# Substitutions in a minibinder against a DUF4426 protein

The starting design is a 91-residue minibinder that sits against the β-strands of its target, a DUF4426 domain-containing protein from Gammaproteobacteria.

Target: MKTARVRSMYWVAALCLLALLASTVQANSFEYENYIFHYNALRTDELPAESTQKAGIQRSRNRGMINLALRQKQADGSTTAITAAISASAVNLNNQYRELSLREMRDGDAIYYIGDFPINNQETLRFQINVLPDGASKPFKVQFEKEFFTGP

Starting design: DPDFSDEALEAFEDVAYELDSLLKQDNPNVEFELELVEERDDGSFVFKLTVTDGDETKTHTLIVSITPNGNYEMKDEDDDTPLIFEPPPRQ

The two are predicted to dock like this:
């Protein structure tokens, strides 16, 4: 099947961001009640330049990013994107705490939250995320970690 | 003395690792003890957490379960806010 490559580099870059959220449900997601919380953490230079430029992210081997999305399961088995109040922080192994600034991005019906931050070589960051889904009476918290390498 | 499953003992180690990080992030001088109290029929685990900060001691009951995709959901019995986290890396 060769027809899937008709899109421009711009569309490929946008699909890569969405695919990172969608393609690794079991490895990069948390299930809680009827929610699915998707997450990914990577260096900003691992994405195509068009993707990072559209997102307003500086590409650098010395910067990391997180990409978060909340979806809700429907009765028919499908999922839909929903908004939430989301706050994020990162803590390294030296207990240095950083509050991360997230911004909401939309692409069609997709809703995701992106934040970028400086990293050091071999730095492990633990991300602590508070999520209050729109319409929910109580929040939940998720935690995941990533070791970053900035080397040549 | 109950014979806890390997899954329960693994959860005990993983929860202790997570708690060490969480509690010492807020107060690096805090000490804690964690006891696996019960492995429930629904697959959840009950822990008793005792936290000591100087001369003050507080006890919590934690309910922990494994999510469908293999992560932990942890909740203090007296708090409605669950924490969902990945199993920590193995040593």
């Amino acid at each position: 099947m060769k027809t899937a490559r008709v899109r421009s580099m711009y569309w490929v870059a946008a699909l890569c961001l969405l695919a990172l959220l969608a393609s690794t449900v079991q490895a990069n997601s948390f299930e809680y009640e009827n929610y699915i919380f998707h997450y990914n953490a990577l260096r900003t230079d691992e994405l195509p330049a068009e993707s990072t430029q559209k997102a307003g992210i500086q590409r650098s081997r010395n910067r990391g990013m997180i990409n978060l999305a909340l979806r809700q399961k429907q009765a028919d088995g499908s999922t839909t994107a929903i908004t939430a109040a989301i706050s994020a922080s990162a803590v390294n192994l030296n207990n240095q705490y950083r509050e991360l600034s997230l911004r909401e991005m939309r692409d069609g019906d997709a809703i995701y939250y992106i934040g970028d931050f400086p990293i050091n070589n071999q730095e492990t960051l633990r991300f602590q995320i508070n999520v209050l889904p729109d319409g929910a009476s109580k929040p939940f918290k998720v935690q995941f970690e990533k070791e970053f390498f900035t080397g040549p | 003395d109950p014979d806890f499953s390997d899954e329960a003992l693994e959860a005990f180690e993983d929860v202790a690792y997570e708690l060490d990080s969480l509690l010492k992030q807020d107060n690096p001088n805090v000490e804690f003890e964690l006891e696996l109290v019960e492995e429930r029929d629904d697959g959840s685990f009950v822990f008793k957490l005792t936290v000591t900060d100087g001369d003050e001691t507080k006890t919590h009951t934690l309910i922990v379960s494994i999510t469908p995709n293999g992560n932990y959901e942890m909740k203090d019995e007296d708090d409605d806010t669950p924490l969902i986290f990945e199993p920590p890396p193995r040593q």

Binder Pro82 and Ile84 form backbone hydrogen bonds with the target strand carrying Lys141 and Gln143, while their side chains meet an aromatic patch of target Phe30, Tyr32 and Phe140. Binder Asn69 and Asn71 hydrogen-bond to target Ser29, and the binder's first helix faces target Val91, Arg126 and Gln128.

All structures and outcomes here are computed predictions, not measurements. Each round starts from the best design so far, and every substitution is in the binder.

## Round 1: Thr81 to Tyr and Ile84 to Gln

Changing Thr81 to Tyr and Ile84 to Gln gives a large predicted loss of affinity. The variant cannot be placed reliably, so its contacts are unknown. A polar glutamine may suit the aromatic patch poorly, but tyrosine could also crowd target Pro139 and Lys141.

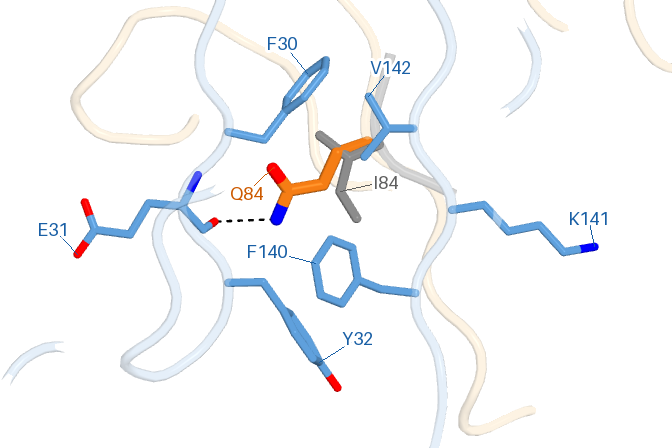
Ile84 to Gln near target Phe30, Tyr32 and Phe140, with the old side chain gray, the new one orange and target residues blue. The close-ups each come from a single predicted structure, whose polar contacts are dashed; some don't hold up in repeat predictions, and the text doesn't count them.

## Round 2: Glu86 to Arg

Glu86 to Arg is expected to reduce affinity. Arginine keeps the contact with target Phe30 and the hydrogen bond to Tyr39, and adds one to the Ala27 backbone. The binder shifts position, but the contacts themselves do not explain the loss.

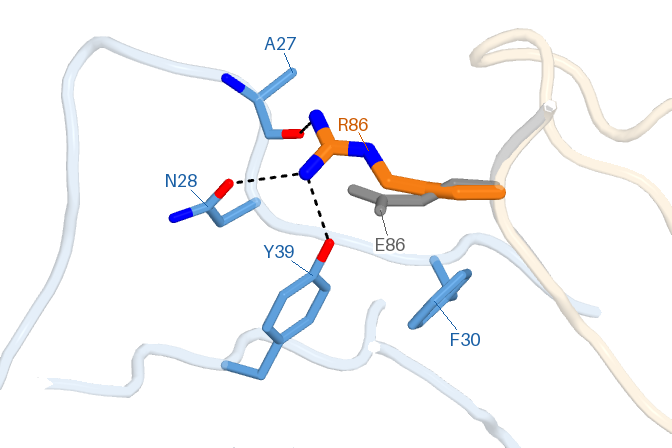
Glu86 to Arg near target Ala27, Phe30 and Tyr39, with the old binder overlaid on the new pose.

## Round 3: Glu73 to Asp and Pro82 to Arg

With Glu73 to Asp and Pro82 to Arg, predicted affinity is much lower, and no dependable binding arrangement emerges. Both original residues rest against target Tyr32. Aspartate may fall short of that ring, or arginine may fit poorly in proline's compact space.

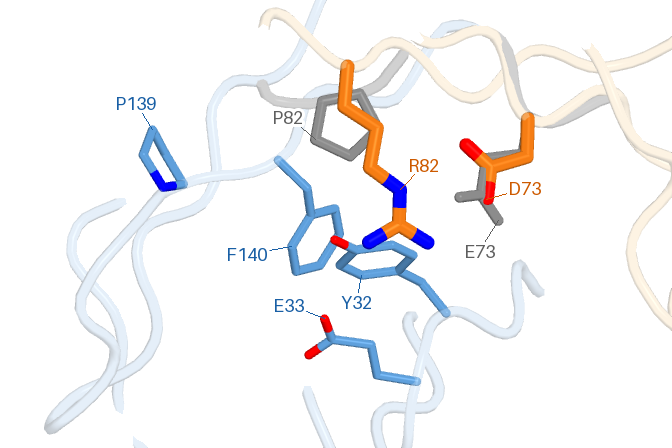
Pro82 to Arg and Glu73 to Asp, overlaid on the earlier pose near target Tyr32 and Phe140.

## Round 4: Ser21 to Lys and Gln25 to Val

Ser21 to Lys with Gln25 to Val is expected to enhance affinity, and both are carried forward. Position 21 trades a hydrogen bond to target Arg126 for packing against it. Valine still touches target Val91 but gives up the hydrogen bond to Gln128. Added nonpolar contact may outweigh the lost bonds, though neither substitution is tested alone.

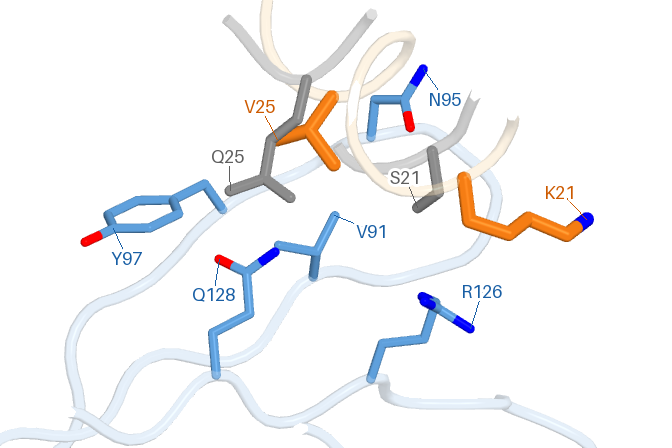
Ser21 to Lys and Gln25 to Val beside target Val91, Arg126 and Gln128.

## Round 5: Pro82 to Met

Pro82 to Met is predicted to be very harmful, leaving the binder's placement uncertain. Methionine is nonpolar too, so hydrophobicity alone seems insufficient. Proline's ring probably both fits target Tyr32 and Phe140 and holds the backbone ready to pair with Lys141.

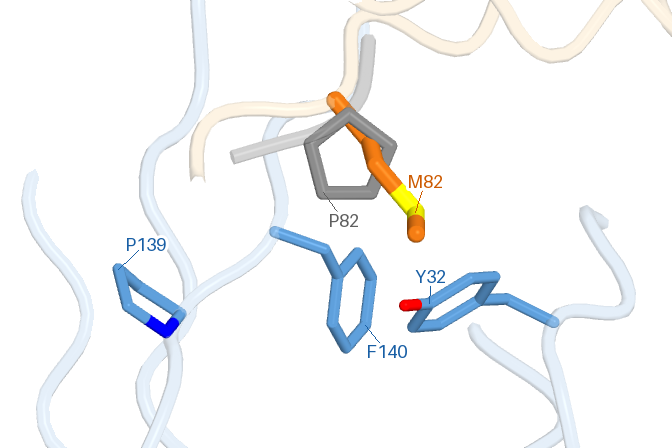
Pro82 to Met, overlaid on the earlier pose near target Tyr32, Pro139 and Phe140.

## Round 6: Asn69 to Ile

Asn69 to Ile brings a large predicted loss, with no trustworthy model of the complex. Asparagine hydrogen-bonds to the backbone of target Ser29. An isoleucine side chain cannot, which may leave this binder loop unanchored.

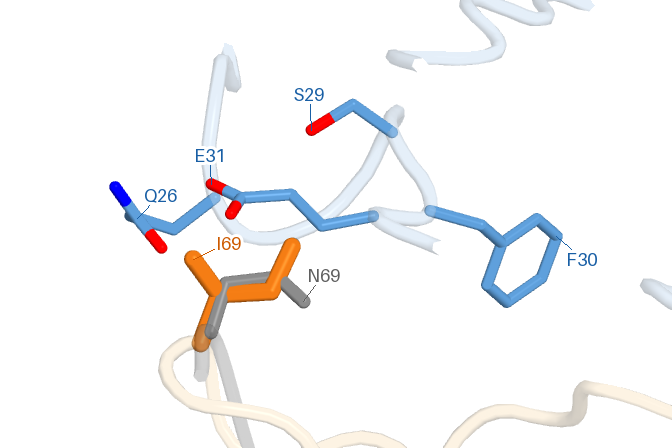
Asn69 to Ile, overlaid on the earlier pose near target Ser29 and Glu31.

## Round 7: Lys24 to Pro and Leu83 to Ile

Predicted affinity is lower after Lys24 to Pro and Leu83 to Ile. Position 24 loses its backbone hydrogen bond to target Asn95 and now only grazes it. Position 83 stays against target Lys141 but exchanges Val142 for Gln143. Proline may distort the helix, although the altered strand packing could also contribute.

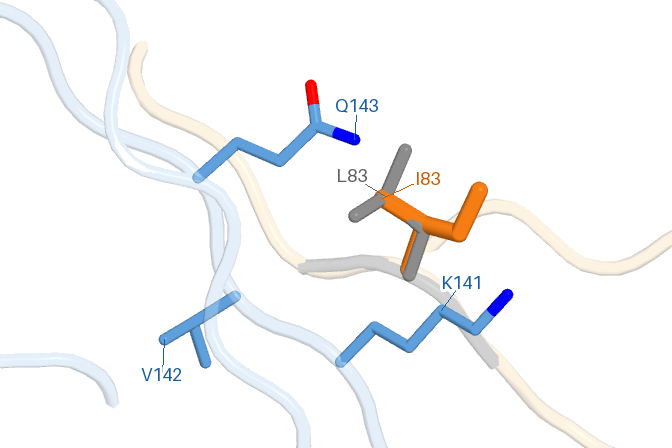
Leu83 to Ile beside target Lys141, Val142 and Gln143.

## Round 8: Ile84 to Leu

Ile84 to Leu gives a predicted gain and is kept. Leucine touches the same target residues, Phe30, Tyr32, Phe140 and Val142, and preserves the backbone hydrogen bonds to Lys141 and Gln143. With the partners unchanged, shape is a plausible explanation: branching one carbon farther from the backbone may fit better among the rings.

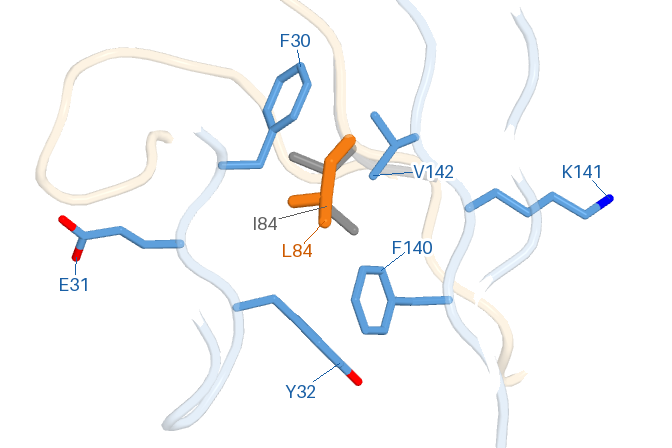
Ile84 to Leu among target Phe30, Tyr32, Phe140 and Val142.

## Round 9: Glu86 to Arg

In this updated design, Glu86 to Arg leaves predicted affinity about the same and is not adopted. Either side chain lies against target Phe30 and hydrogen-bonds to Tyr39, which may explain the tolerance. Elsewhere, binder Asn69 replaces Pro68 in touching target Glu31.

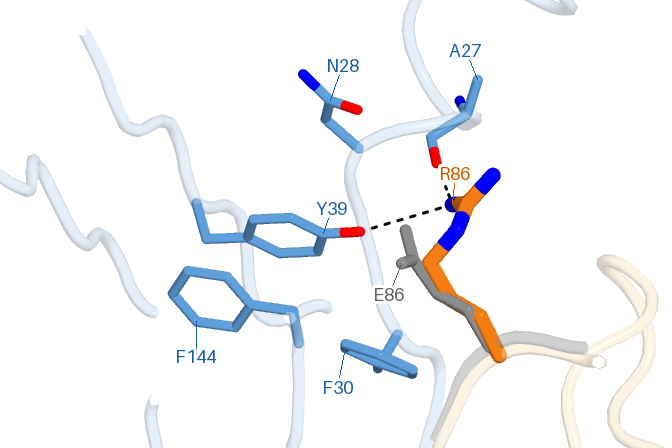
Glu86 to Arg near target Phe30, Tyr39 and Phe144.

## Round 10: Val25 to Gln and Glu86 to Arg

Val25 to Gln with Glu86 to Arg is predicted to be harmless but no improvement, so neither is kept. Glutamine regains its hydrogen bond to target Gln128, while position 86 loses its bond to Tyr39. Binder Lys21 gains a salt bridge with target Glu145 but also approaches the like charge of Arg126. These changes may offset one another.

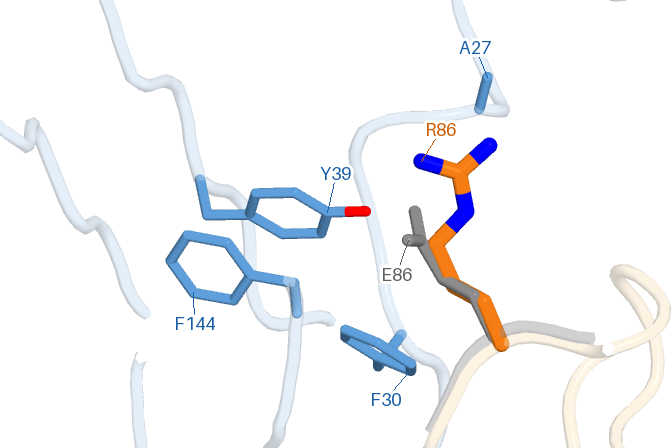
Glu86 to Arg beside target Ala27, Phe30 and Tyr39.

## Round 11: Lys21 to Ile and Val25 to Gln

Lys21 to Ile with Val25 to Gln is predicted to be helpful, and both enter the best design so far. Isoleucine lies against target Arg126 without bringing a positive charge, and glutamine restores the hydrogen bond to Gln128. Since Gln25 gave no net benefit in round 10, isoleucine seems the likelier contributor, though Arg86 complicates that comparison.

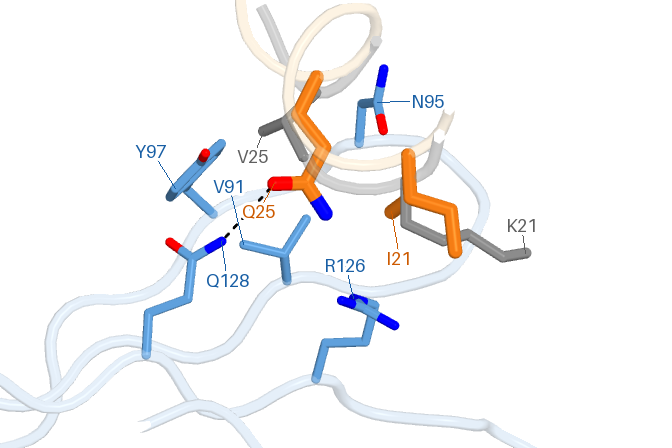
Lys21 to Ile and Val25 to Gln beside target Val91, Arg126 and Gln128.

## Round 12: Leu22 to Glu and Glu73 to Phe

Leu22 to Glu with Glu73 to Phe is expected to reduce affinity sharply, and the binder has no well-defined placement. Leu22 only brushes target Arg126 and Gln128, so a charge there might disturb the binder's own packing. Alternatively, phenylalanine may crowd target Tyr32.

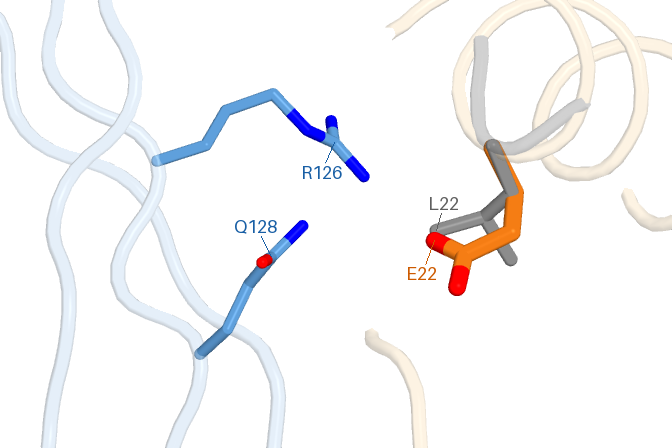
Leu22 to Glu, overlaid on the earlier pose near target Arg126 and Gln128.

## Round 13: Pro82 to Asp

Pro82 to Asp causes a large predicted loss. Aspartate keeps the backbone pairing, hydrogen-bonds to target Tyr32 and forms a salt bridge with Lys138, but no longer touches Phe140. Binder Asp80 loses its own bridge to Lys138, and binder Leu83 leaves target Val142. New polar contacts apparently cannot replace proline's shape and rigidity.

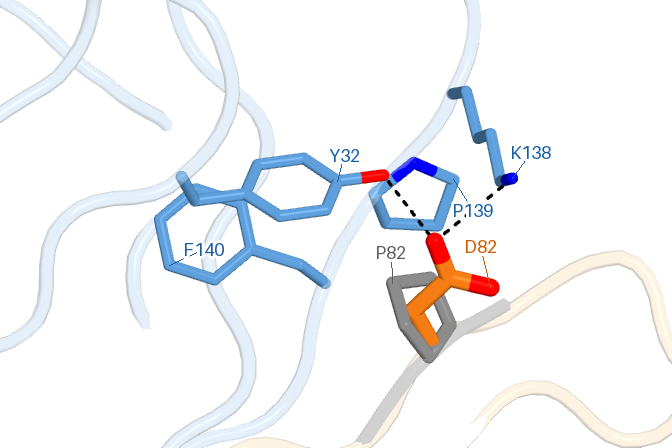
Pro82 to Asp beside target Tyr32, Lys138 and Phe140.

## Round 14: Glu86 to Arg

With Ile21 and Gln25 in place, Glu86 to Arg is predicted to be roughly neutral, and glutamate stays. Contacts with target Phe30 and Tyr39 persist, and binder Asn69 gains one with Glu31. Reversing this charge appears to offer no advantage.

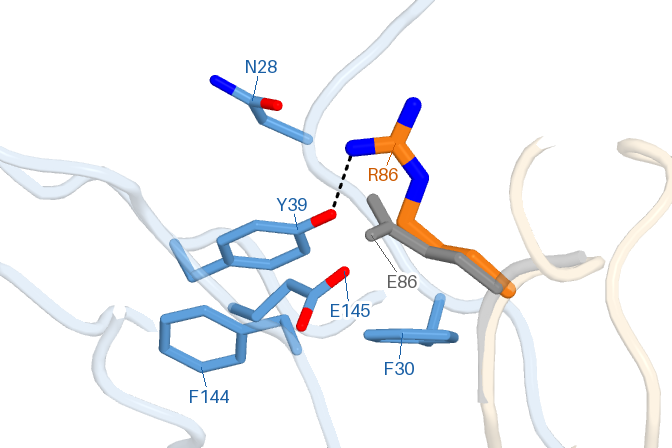
Glu86 to Arg near target Phe30, Tyr39 and Glu145.

## Round 15: Glu18 to Asp and Phe85 to Tyr

After Glu18 to Asp and Phe85 to Tyr, predicted affinity is far lower. The shorter aspartate loses the salt bridge to target Arg126. Tyrosine rests against target Gln143, whereas phenylalanine only skimmed it and Phe30. The missing bridge is a plausible cause, but tyrosine's share is unknown.

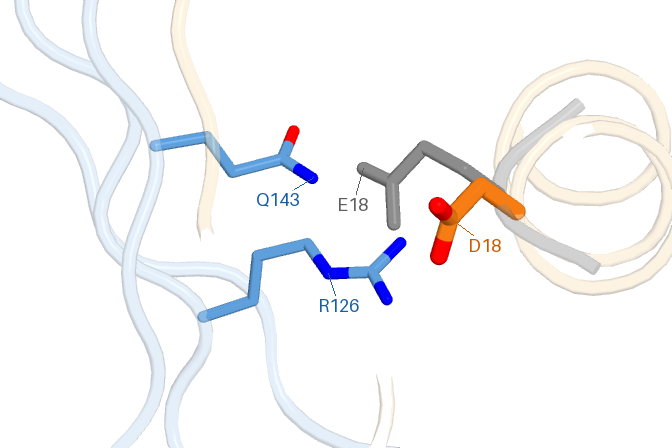
Glu18 to Asp near target Arg126 and Gln143.

## What this target wants

The best design overall comes from round 11. Its net substitutions are Ser21 to Ile and Ile84 to Leu, and its predicted affinity is much higher than the starting design's.

Final design: DPDFSDEALEAFEDVAYELDILLKQDNPNVEFELELVEERDDGSFVFKLTVTDGDETKTHTLIVSITPNGNYEMKDEDDDTPLLFEPPPRQ

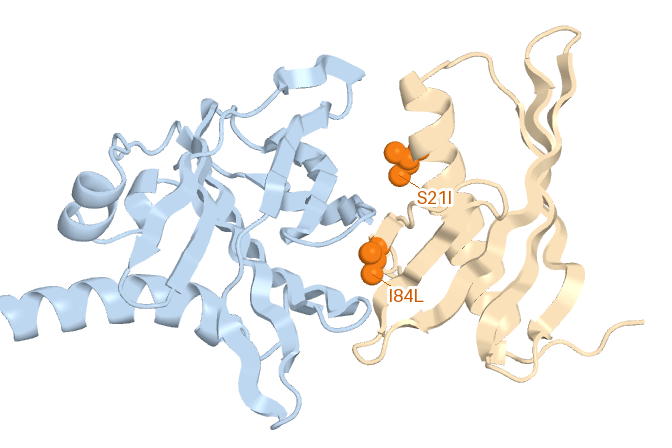
The final complex, with the target pale blue, the binder pale orange and side chains that differ from the start as orange spheres.

The predictions favor a binder strand paired with target Lys141 and Gln143, presenting a rigid Pro82 and a nonpolar Leu84 to the aromatic patch. On the helix, they favor nonpolar Ile21 and the long acidic Glu18 against target Arg126, with Gln25 reaching Gln128. Binder Asn69 supplies a polar anchor to target Ser29, while arginine at position 86 is at best neutral.

They disfavor replacing Pro82 or putting isoleucine at 69. Less certainly, because these were tested in pairs, they argue against a polar residue at 84, a shorter acid at 18, a charge at 22, proline at 24 and changes to Glu73.